The target is a RidA family protein from Actinoplanes, and the binder is a 117-residue nanobody. The site is a mostly helical surface with a short stretch of loop beside it.

Target sequence: MIEKFNPATVHEPPGYSHVTISSAGRLAHLAGQCPLDLDGKVVGEPGDFDAQTDQVIANCLAVLAAAGAEPGDVVRSVIYVVSSETAVLASVWDRLNASPLAPAFGTASTLLGVAALGFGGQLVEIDLTAALA

Starting nanobody: QVQLQESGGGLVQAGGSLRLSCKASGILLSKNYVTWYRQAPGKERELVALITPTGITVTVDSVKGRFTISRDNVQNTVYLEMNNLKPEDTAVYYCNAVPTSTGDDYWGQGTQVTVSS

Predicted complex (target, then binder):
């Protein structure tokens, strides 16, 4: 059982929830999903946020499914974007929310810009926690 | 008017192959996240395969190596090639499309796949 709510004494969140409460006895903690293909290579041309976001979406969906979860089971998400420009962060956020992974971001979510991520050329990373039945 | 039409389902013996098609009108599948889902009797609908607008594909572990998703942008059609079919693949298969521009999702009516032993 996953409960989501926004207290009336806190601002209205744009698409996420301030609080997610889970009564699950089991949690799946995903490692940060990187935009790597099966050969371990960062996808797309340098600077290609769309290709990298799509690969992270695909990897998140695959790992969730392998854990016996779907995007609606996510209780916490953190989105890392290599940029200091809020317009770039918003563009990644919007693409995520227009994807099959979108239910994962109606939860307690954090979106932040970072100076670098762990793989050369990496622009996007997402970690998720899901509640299992 | 947006329409997704699945076809290619049917009855097949275990070990057999089928190709499902999802043909769209009113939207361009090249601008959508296109997903095949399946739902077996008494079970929840589950994701099977995805193709993204940038052409990235994924299949879930239970069908990896057996199912392949692809897109034909000229025919505005997404395919699911299903090989080495097993009785547990028996389900109604649904096509879903989510445009990157709006986030609205669209569903086909489904096509039945039945794999006999």
């Amino acid at each position: 059982m996953i409960e989501k709510f926004n207290p009336a004494t806190v601002h209205e969140p744009p698409g996420y929830s301030h609080v997610t409460i889970s009564s699950a006895g089991r949690l799946a903690h995903l490692a940060g999903q990187c935009p790597l293909d099966l050969d371990g290579k960062v996808v797309g041309e340098p600077g290609d946020f769309d290709a990298q976001t799509d690969q992270v979406i695909a990897n998140c969906l695959a790992v969730l499914a392998a854990a016996g979860a779907e995007p609606g089971d996510v209780v916490r998400s953190v989105i890392y974007v290599v940029s200091s420009e809020t317009a770039v962060l918003a563009s990644v956020w919007d693409r995520l929310n227009a994807s099959p992974l979108a239910p994962a971001f109606g939860t307690a979510s954090t979106l932040l810009g970072v100076a670098a991520l762990g793989f050369g050329g990496q622009l996007v990373e997402i970690d998720l926690t899901a509640a299992l039945a | 008017q947006v329409q997704l039409q699945e076809s290619g389902g049917g009855l097949v013996q275990a070990g057999g192959s089928l190709r499902l098609s999802c043909k769209a009108s009113g939207i361009l599948l090249s601008k959508n996240y296109v997903t095949w889902y399946r739902q077996a009797p008494g079970k929840e609908r589950e994701l099977v395969a995805l193709i993204t607008p940038t052409g990235i594909t994924v299949t879930v572990d239970s069908v990896k190596g057996r199912f392949t998703i692809s897109r034909d942008n000229v025919q505005n059609t997404v395919y699911l090639e299903m090989n080495n079919l097993k009785p547990e693949d028996t389900a109604v298969y649904y096509c879903n499309a989510v445009p990157t521009s709006t986030g609205d999702d669209y569903w086909g009516q489904g096509t039945q796949v039945t794999v006999s032993s």

Every structure and outcome described here is computed, and none comes from a binding measurement. Residues are numbered sequentially along each chain, without an antibody numbering scheme.

At the start, the nanobody's Tyr33 in CDR1 lies between helical target residues and the target's loop at Ser99 and Pro100. In CDR2, Thr52, Thr54 and Ile56 gather around target Asp54, while Leu50 and Val58 rest against target Ala58. All swaps are in the nanobody, and each round builds on, and is compared with, the best design so far.

Round 1 combines p.Tyr33Phe in CDR1 with p.Thr54Ser in CDR2, and predicted affinity rises. Without the tyrosine hydroxyl, Phe33 gives up hydrogen bonds to target Asp54 and Arg95, but its ring packs against both, as well as Ile57, Ala98, Ser99 and Pro100. Ser54 keeps its side-chain and backbone hydrogen bonds to target Asp54, while its packing narrows to Ala51.

Nearby, binder Leu47 and Leu50 move from target Leu61 and Ala58 to Pro100, and binder Pro53 meets target Arg95. The smaller side chains may let the nanobody settle differently, though neither swap can be credited alone. Both are carried forward.

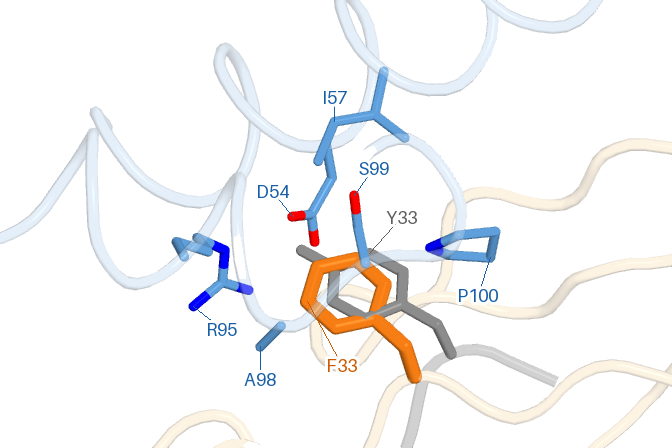
The p.Tyr33Phe swap, with the old side chain gray, the new one orange, and target Asp54, Ile57, Arg95, Ala98, Ser99 and Pro100 blue. Throughout, dashed lines are the polar contacts of just the one model drawn; the description keeps to bonds found in a majority of the models.

Round 2 pairs p.Phe33Met with p.Val58Met in CDR2 and is computed to be strongly unfavorable. Met58 reaches beyond target Ala58 to Leu61 and Ala62, but Met33 retains only target Ser99 and Pro100, and binder Pro53 leaves target Arg95. A flexible chain may be a poor substitute for a flat ring that spans helix and loop. Neither swap is kept.

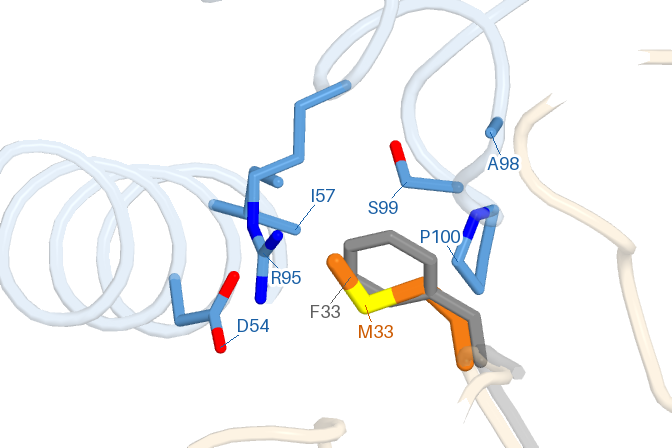
The p.Phe33Met swap among target Asp54, Ile57, Arg95 and Pro100.

In round 3, p.Phe33Tyr comes with p.Thr100Leu in CDR3, and predicted affinity falls. Tyr33 recovers its hydrogen bonds to target Asp54 and Arg95, while binder Leu100 leans on Arg95 as threonine does. Binder Leu47 returns to target Leu61, and Pro53 loses target Arg95, partly reversing round 1. The pair is dropped. Extra hydrogen bonds need not improve a design, since polar groups must give up water to form them.

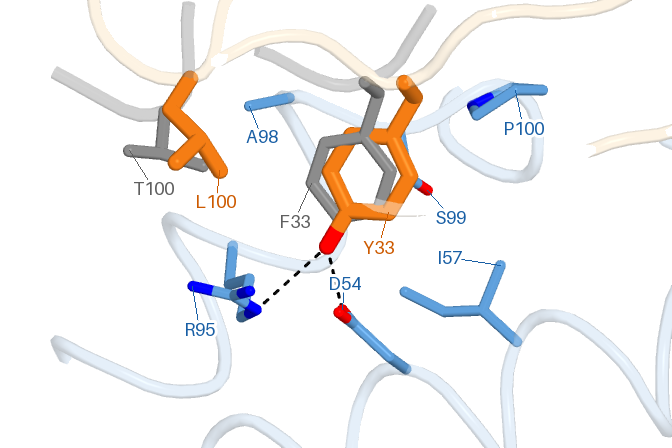
The p.Phe33Tyr and p.Thr100Leu swaps beside target Asp54, Arg95 and Pro100.

Round 4 brings p.Thr35Ser in CDR1 and p.Val58Glu, making the nanobody much less likely to bind, by the model. Position 35 only grazes target Pro100 with either side chain. Glu58 still contacts target Ala58, while binder Val98 gains target Ser99 and binder Leu47 loses target Pro100. Placing a charge against a nonpolar patch is a plausible cost, although it is not tested alone. Both swaps are discarded.

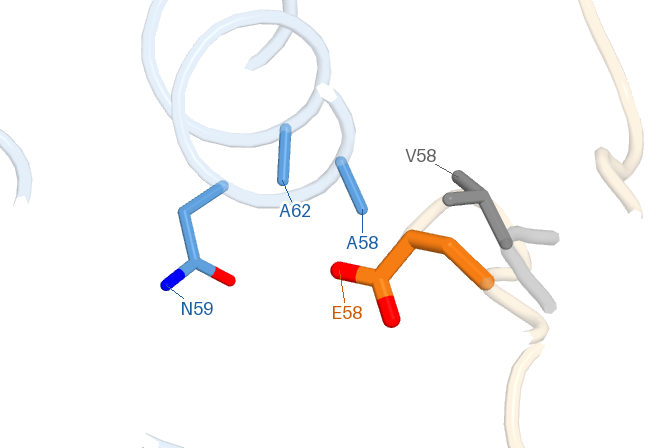
The p.Val58Glu swap near target Ala58, Asn59 and Ala62.

Round 5 tests p.Phe33Leu alone, and predicted affinity falls sharply. The variant cannot be placed reliably on the target, so its contacts are unknown. Leucine is hydrophobic but branched and shorter than phenylalanine, which suggests that the surface between target Ile57 and Pro100 calls for a ring's shape as well as nonpolar character. Phe33 stays.

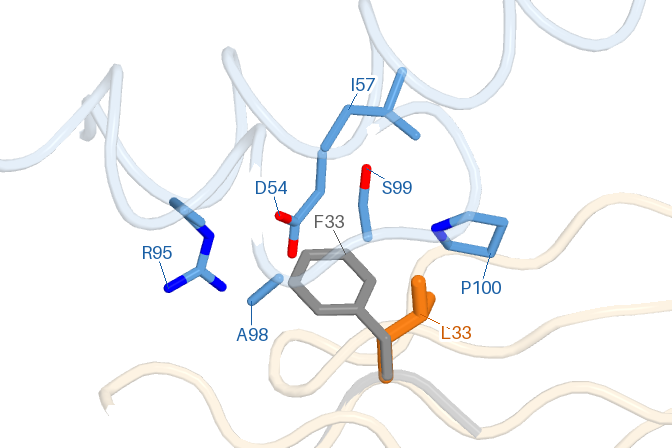
The p.Phe33Leu variant laid onto the earlier design's pose, with target Ile57, Arg95 and Pro100.

The swap in round 6, p.Ser54Gly, is computed to be highly unfavorable. Serine touches target Ala51 and hydrogen-bonds to Asp54, whereas the glycine variant has no dependable binding geometry. Glycine removes the hydroxyl and makes the backbone more flexible, and either change could weaken the hold of CDR2. Ser54 is retained.

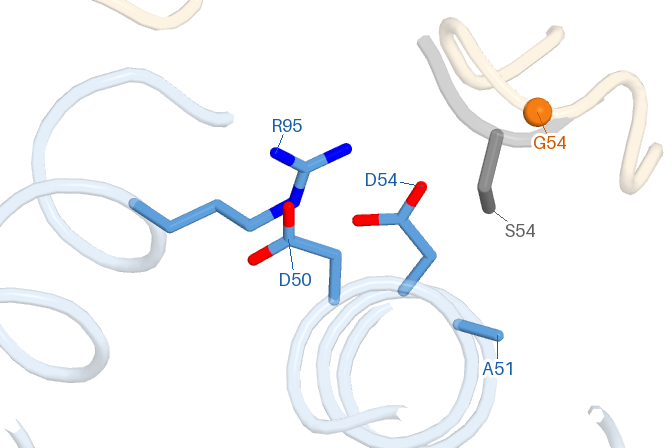
The p.Ser54Gly swap with target Asp50, Ala51, Asp54 and Arg95.

With p.Thr52Lys in CDR2, round 7 yields a design that the model finds far less likely to bind. Thr52 packs against target Asp54 and hydrogen-bonds to it, while the lysine variant's placement is uncertain. A positive charge might seem a natural partner for aspartate, but lysine is probably too long for this close contact. Thr52 remains.

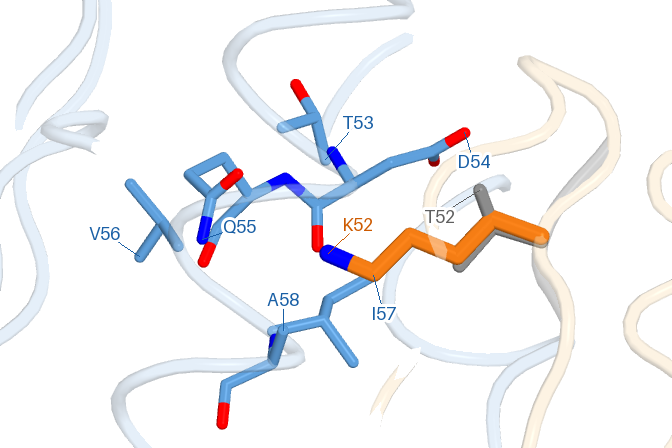
The p.Thr52Lys variant laid onto the earlier design's pose, with target Asp54, Gln55, Ile57 and Ala58.

Round 8 introduces p.Val58Tyr, and predicted affinity rises. Valine reaches only target Ala58, whereas tyrosine also covers Leu61 and Ala62 on the next turn of the helix. Alanines leave a shallow, nonpolar surface on a helix, and a broad ring probably covers it better than a small branched side chain. Because the swap is made alone, the gain belongs to it, and Tyr58 joins Phe33 and Ser54 in the best design so far.

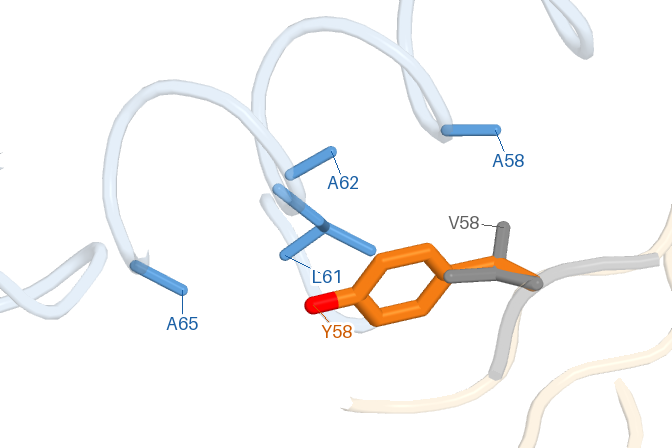
The p.Val58Tyr swap alongside target Ala58, Leu61, Ala62 and Ala65.

Round 9 combines p.Ile56Val in CDR2 with p.Asp105Ser in CDR3 and is computed to be favorable. Val56 lies against target Asp54 and Gln55 just as isoleucine does, and position 105 has no lasting contact with the target before or after. The contacts therefore do not explain the gain. Removing a negative charge might help against an acidic target, but that is conjecture. Both swaps are carried forward.

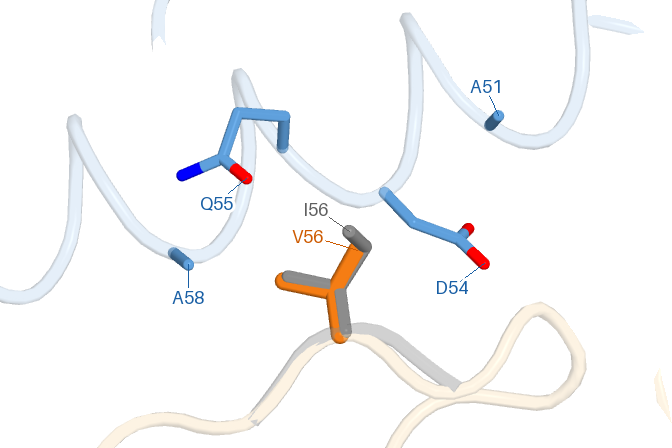
The p.Ile56Val swap near target Ala51, Asp54, Gln55 and Ala58.

In round 10, p.Ser54His is paired with p.Val98Trp in CDR3, and predicted affinity drops steeply. His54 keeps the backbone hydrogen bond to target Asp54 but trades the side-chain bond for one to Arg95. Trp98 contacts target Ser99 and Pro100 in place of Ala98. Meanwhile, binder Leu47, Pro53 and Tyr58 lose their packing against target Pro100, Arg95 and Ala58, respectively. The added bulk may push the wider interface out of register, and neither swap is kept.

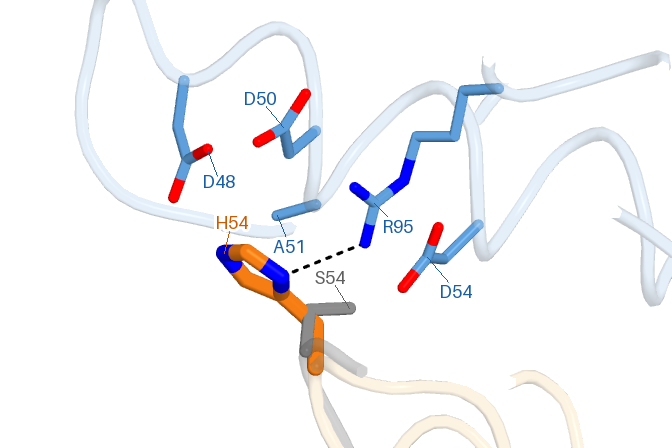
The p.Ser54His swap among target Asp50, Ala51, Asp54 and Arg95.

Round 11 makes the single swap p.Thr52Asn, which is computed to be very unfavorable. Asparagine still touches target Asp54, but its hydrogen bond now goes to that residue's backbone. Together with round 7, this suggests that polarity is not enough here, and that the position of threonine's hydroxyl matters. The swap is rejected.

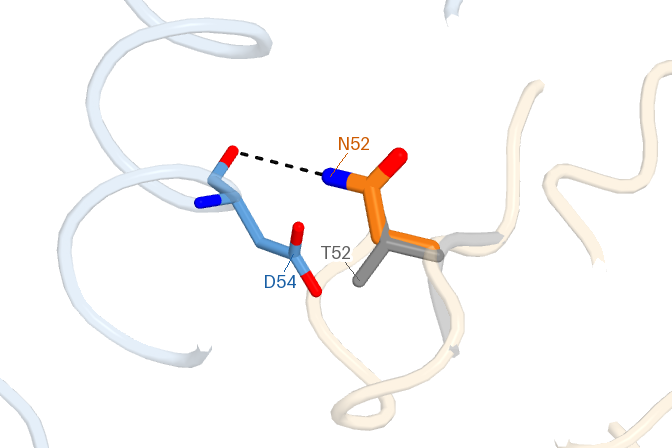
The p.Thr52Asn swap beside target Asp54.

Round 12 tries p.Phe33Pro with p.Thr52Ser, and binding becomes much less likely, by the model. No trustworthy complex emerges. Serine preserves a hydroxyl that could serve target Asp54, but proline removes the ring lying between target Ile57 and Pro100 and constrains the CDR1 backbone. The pair is dropped, leaving open whether Ser52 would be tolerated alone.

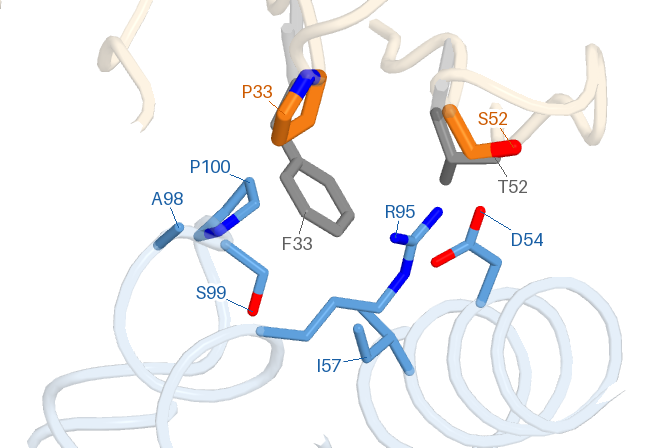
The variant with p.Phe33Pro and p.Thr52Ser laid onto the earlier design's pose, with target Asp54, Ile57, Arg95 and Pro100.

In round 13, p.Thr52Asn is joined by p.Tyr58Phe, and predicted affinity falls a long way. The variant's contacts cannot be read with confidence. In the best design so far, Tyr58 also hydrogen-bonds to the backbone of target Leu61, which a phenylalanine side chain cannot do. Since Asn52 is already very unfavorable alone, the result says little about that hydroxyl. Neither swap is adopted.

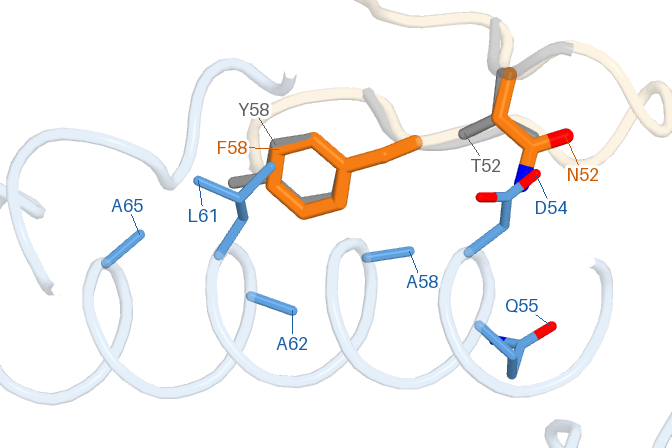
The variant with p.Tyr58Phe and p.Thr52Asn laid onto the earlier design's pose, with target Asp54, Ala58, Leu61 and Ala62.

Round 14 combines p.Tyr58Trp and p.Val98Ile, a pair computed to be strongly unfavorable. Both enlarge side chains that already touch the target, Tyr58 along Ala58, Leu61 and Ala62, and Val98 at Ala98. Crowding at either spot is possible, but without a reliable structure the cause stays unresolved. Tyr58 and Val98 remain.

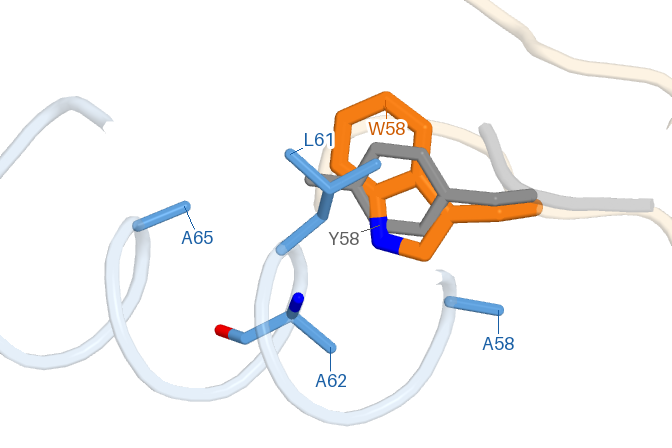
The p.Tyr58Trp swap with target Ala58, Leu61, Ala62 and Ala65.

Round 15 puts p.Pro53Thr in CDR2 together with p.Tyr58Phe, and the model finds binding far less likely. It offers no convincing arrangement of the two proteins. Pro53 rests against target Arg95 and may stiffen the turn between binder Thr52 and Ser54. Losing that support, the Tyr58 hydroxyl, or both could explain the result, and the pair is set aside.

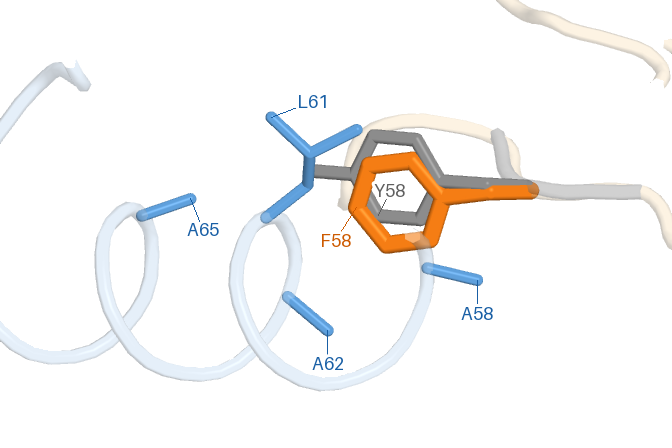
The p.Tyr58Phe swap, with the variant laid onto the earlier design's pose beside target Ala58, Leu61, Ala62 and Ala65.

Round 16 tests p.Tyr58Gln alone, and predicted affinity falls sharply. Glutamine contacts target Ala58 and hydrogen-bonds to its backbone, but no longer reaches Leu61 or Ala62. A flexible polar chain apparently cannot replace the ring's coverage of the helix, even when it finds a hydrogen bond of its own. Tyr58 stays.

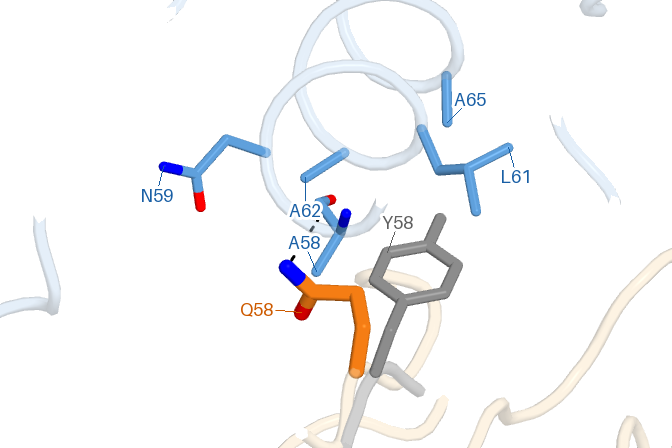
The p.Tyr58Gln swap near target Ala58, Asn59, Leu61 and Ala62.

Round 17 pairs p.Phe33Ile with p.Ser54Thr and is computed to be highly unfavorable. How this variant would sit on the target is unclear. Threonine at position 54 can hydrogen-bond to target Asp54, as it does in the starting design, so the missing ring at position 33 is the likelier cause, although the pair does not isolate it. Neither swap is kept.

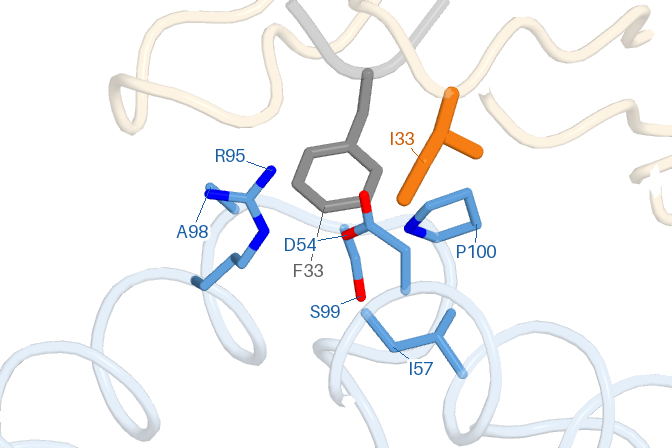
The p.Phe33Ile swap among target Asp54, Ile57, Arg95 and Pro100.

The best design overall is the one from round 9, carrying p.Tyr33Phe, p.Thr54Ser, p.Ile56Val, p.Val58Tyr and p.Asp105Ser. By the model, it is much more likely to bind than the starting nanobody, and its interface is predicted with confidence.

Final nanobody: QVQLQESGGGLVQAGGSLRLSCKASGILLSKNFVTWYRQAPGKERELVALITPSGVTYTVDSVKGRFTISRDNVQNTVYLEMNNLKPEDTAVYYCNAVPTSTGDSYWGQGTQVTVSS

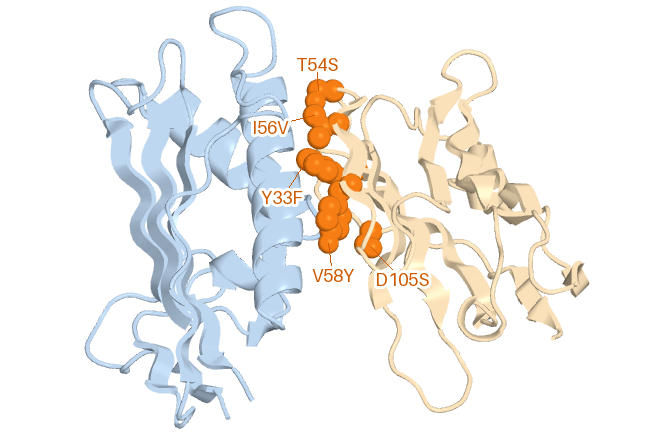
The whole final complex, with the target pale blue, the binder pale orange and the side chains that differ from the start as orange spheres.

Against this target, the predictions favor aromatic rings at binder positions 33 and 58, with small hydroxyl-bearing residues around target Asp54. Phenylalanine suits position 33, where it spans target Asp54, Ile57, Arg95 and the stretch from Ala98 to Pro100. Tyrosine suits position 58, where it covers target Ala58, Leu61 and Ala62, though the value of its hydroxyl is never tested alone. Binder Thr52 and Ser54 supply the hydrogen bonds to Asp54, and binder Leu47, Leu50, Pro53, Val56, Val98 and Thr100 provide the surrounding packing.

The predictions argue against non-aromatic residues at position 33, longer polar or charged side chains at 52, glycine at 54 and glutamine at 58. On the weaker evidence of paired swaps, they also discourage a negative charge at 58 and added bulk at 54 or 98. Overall, they favor a close fit to the target's helices and loop over a new hydrogen bond gained at the expense of packing.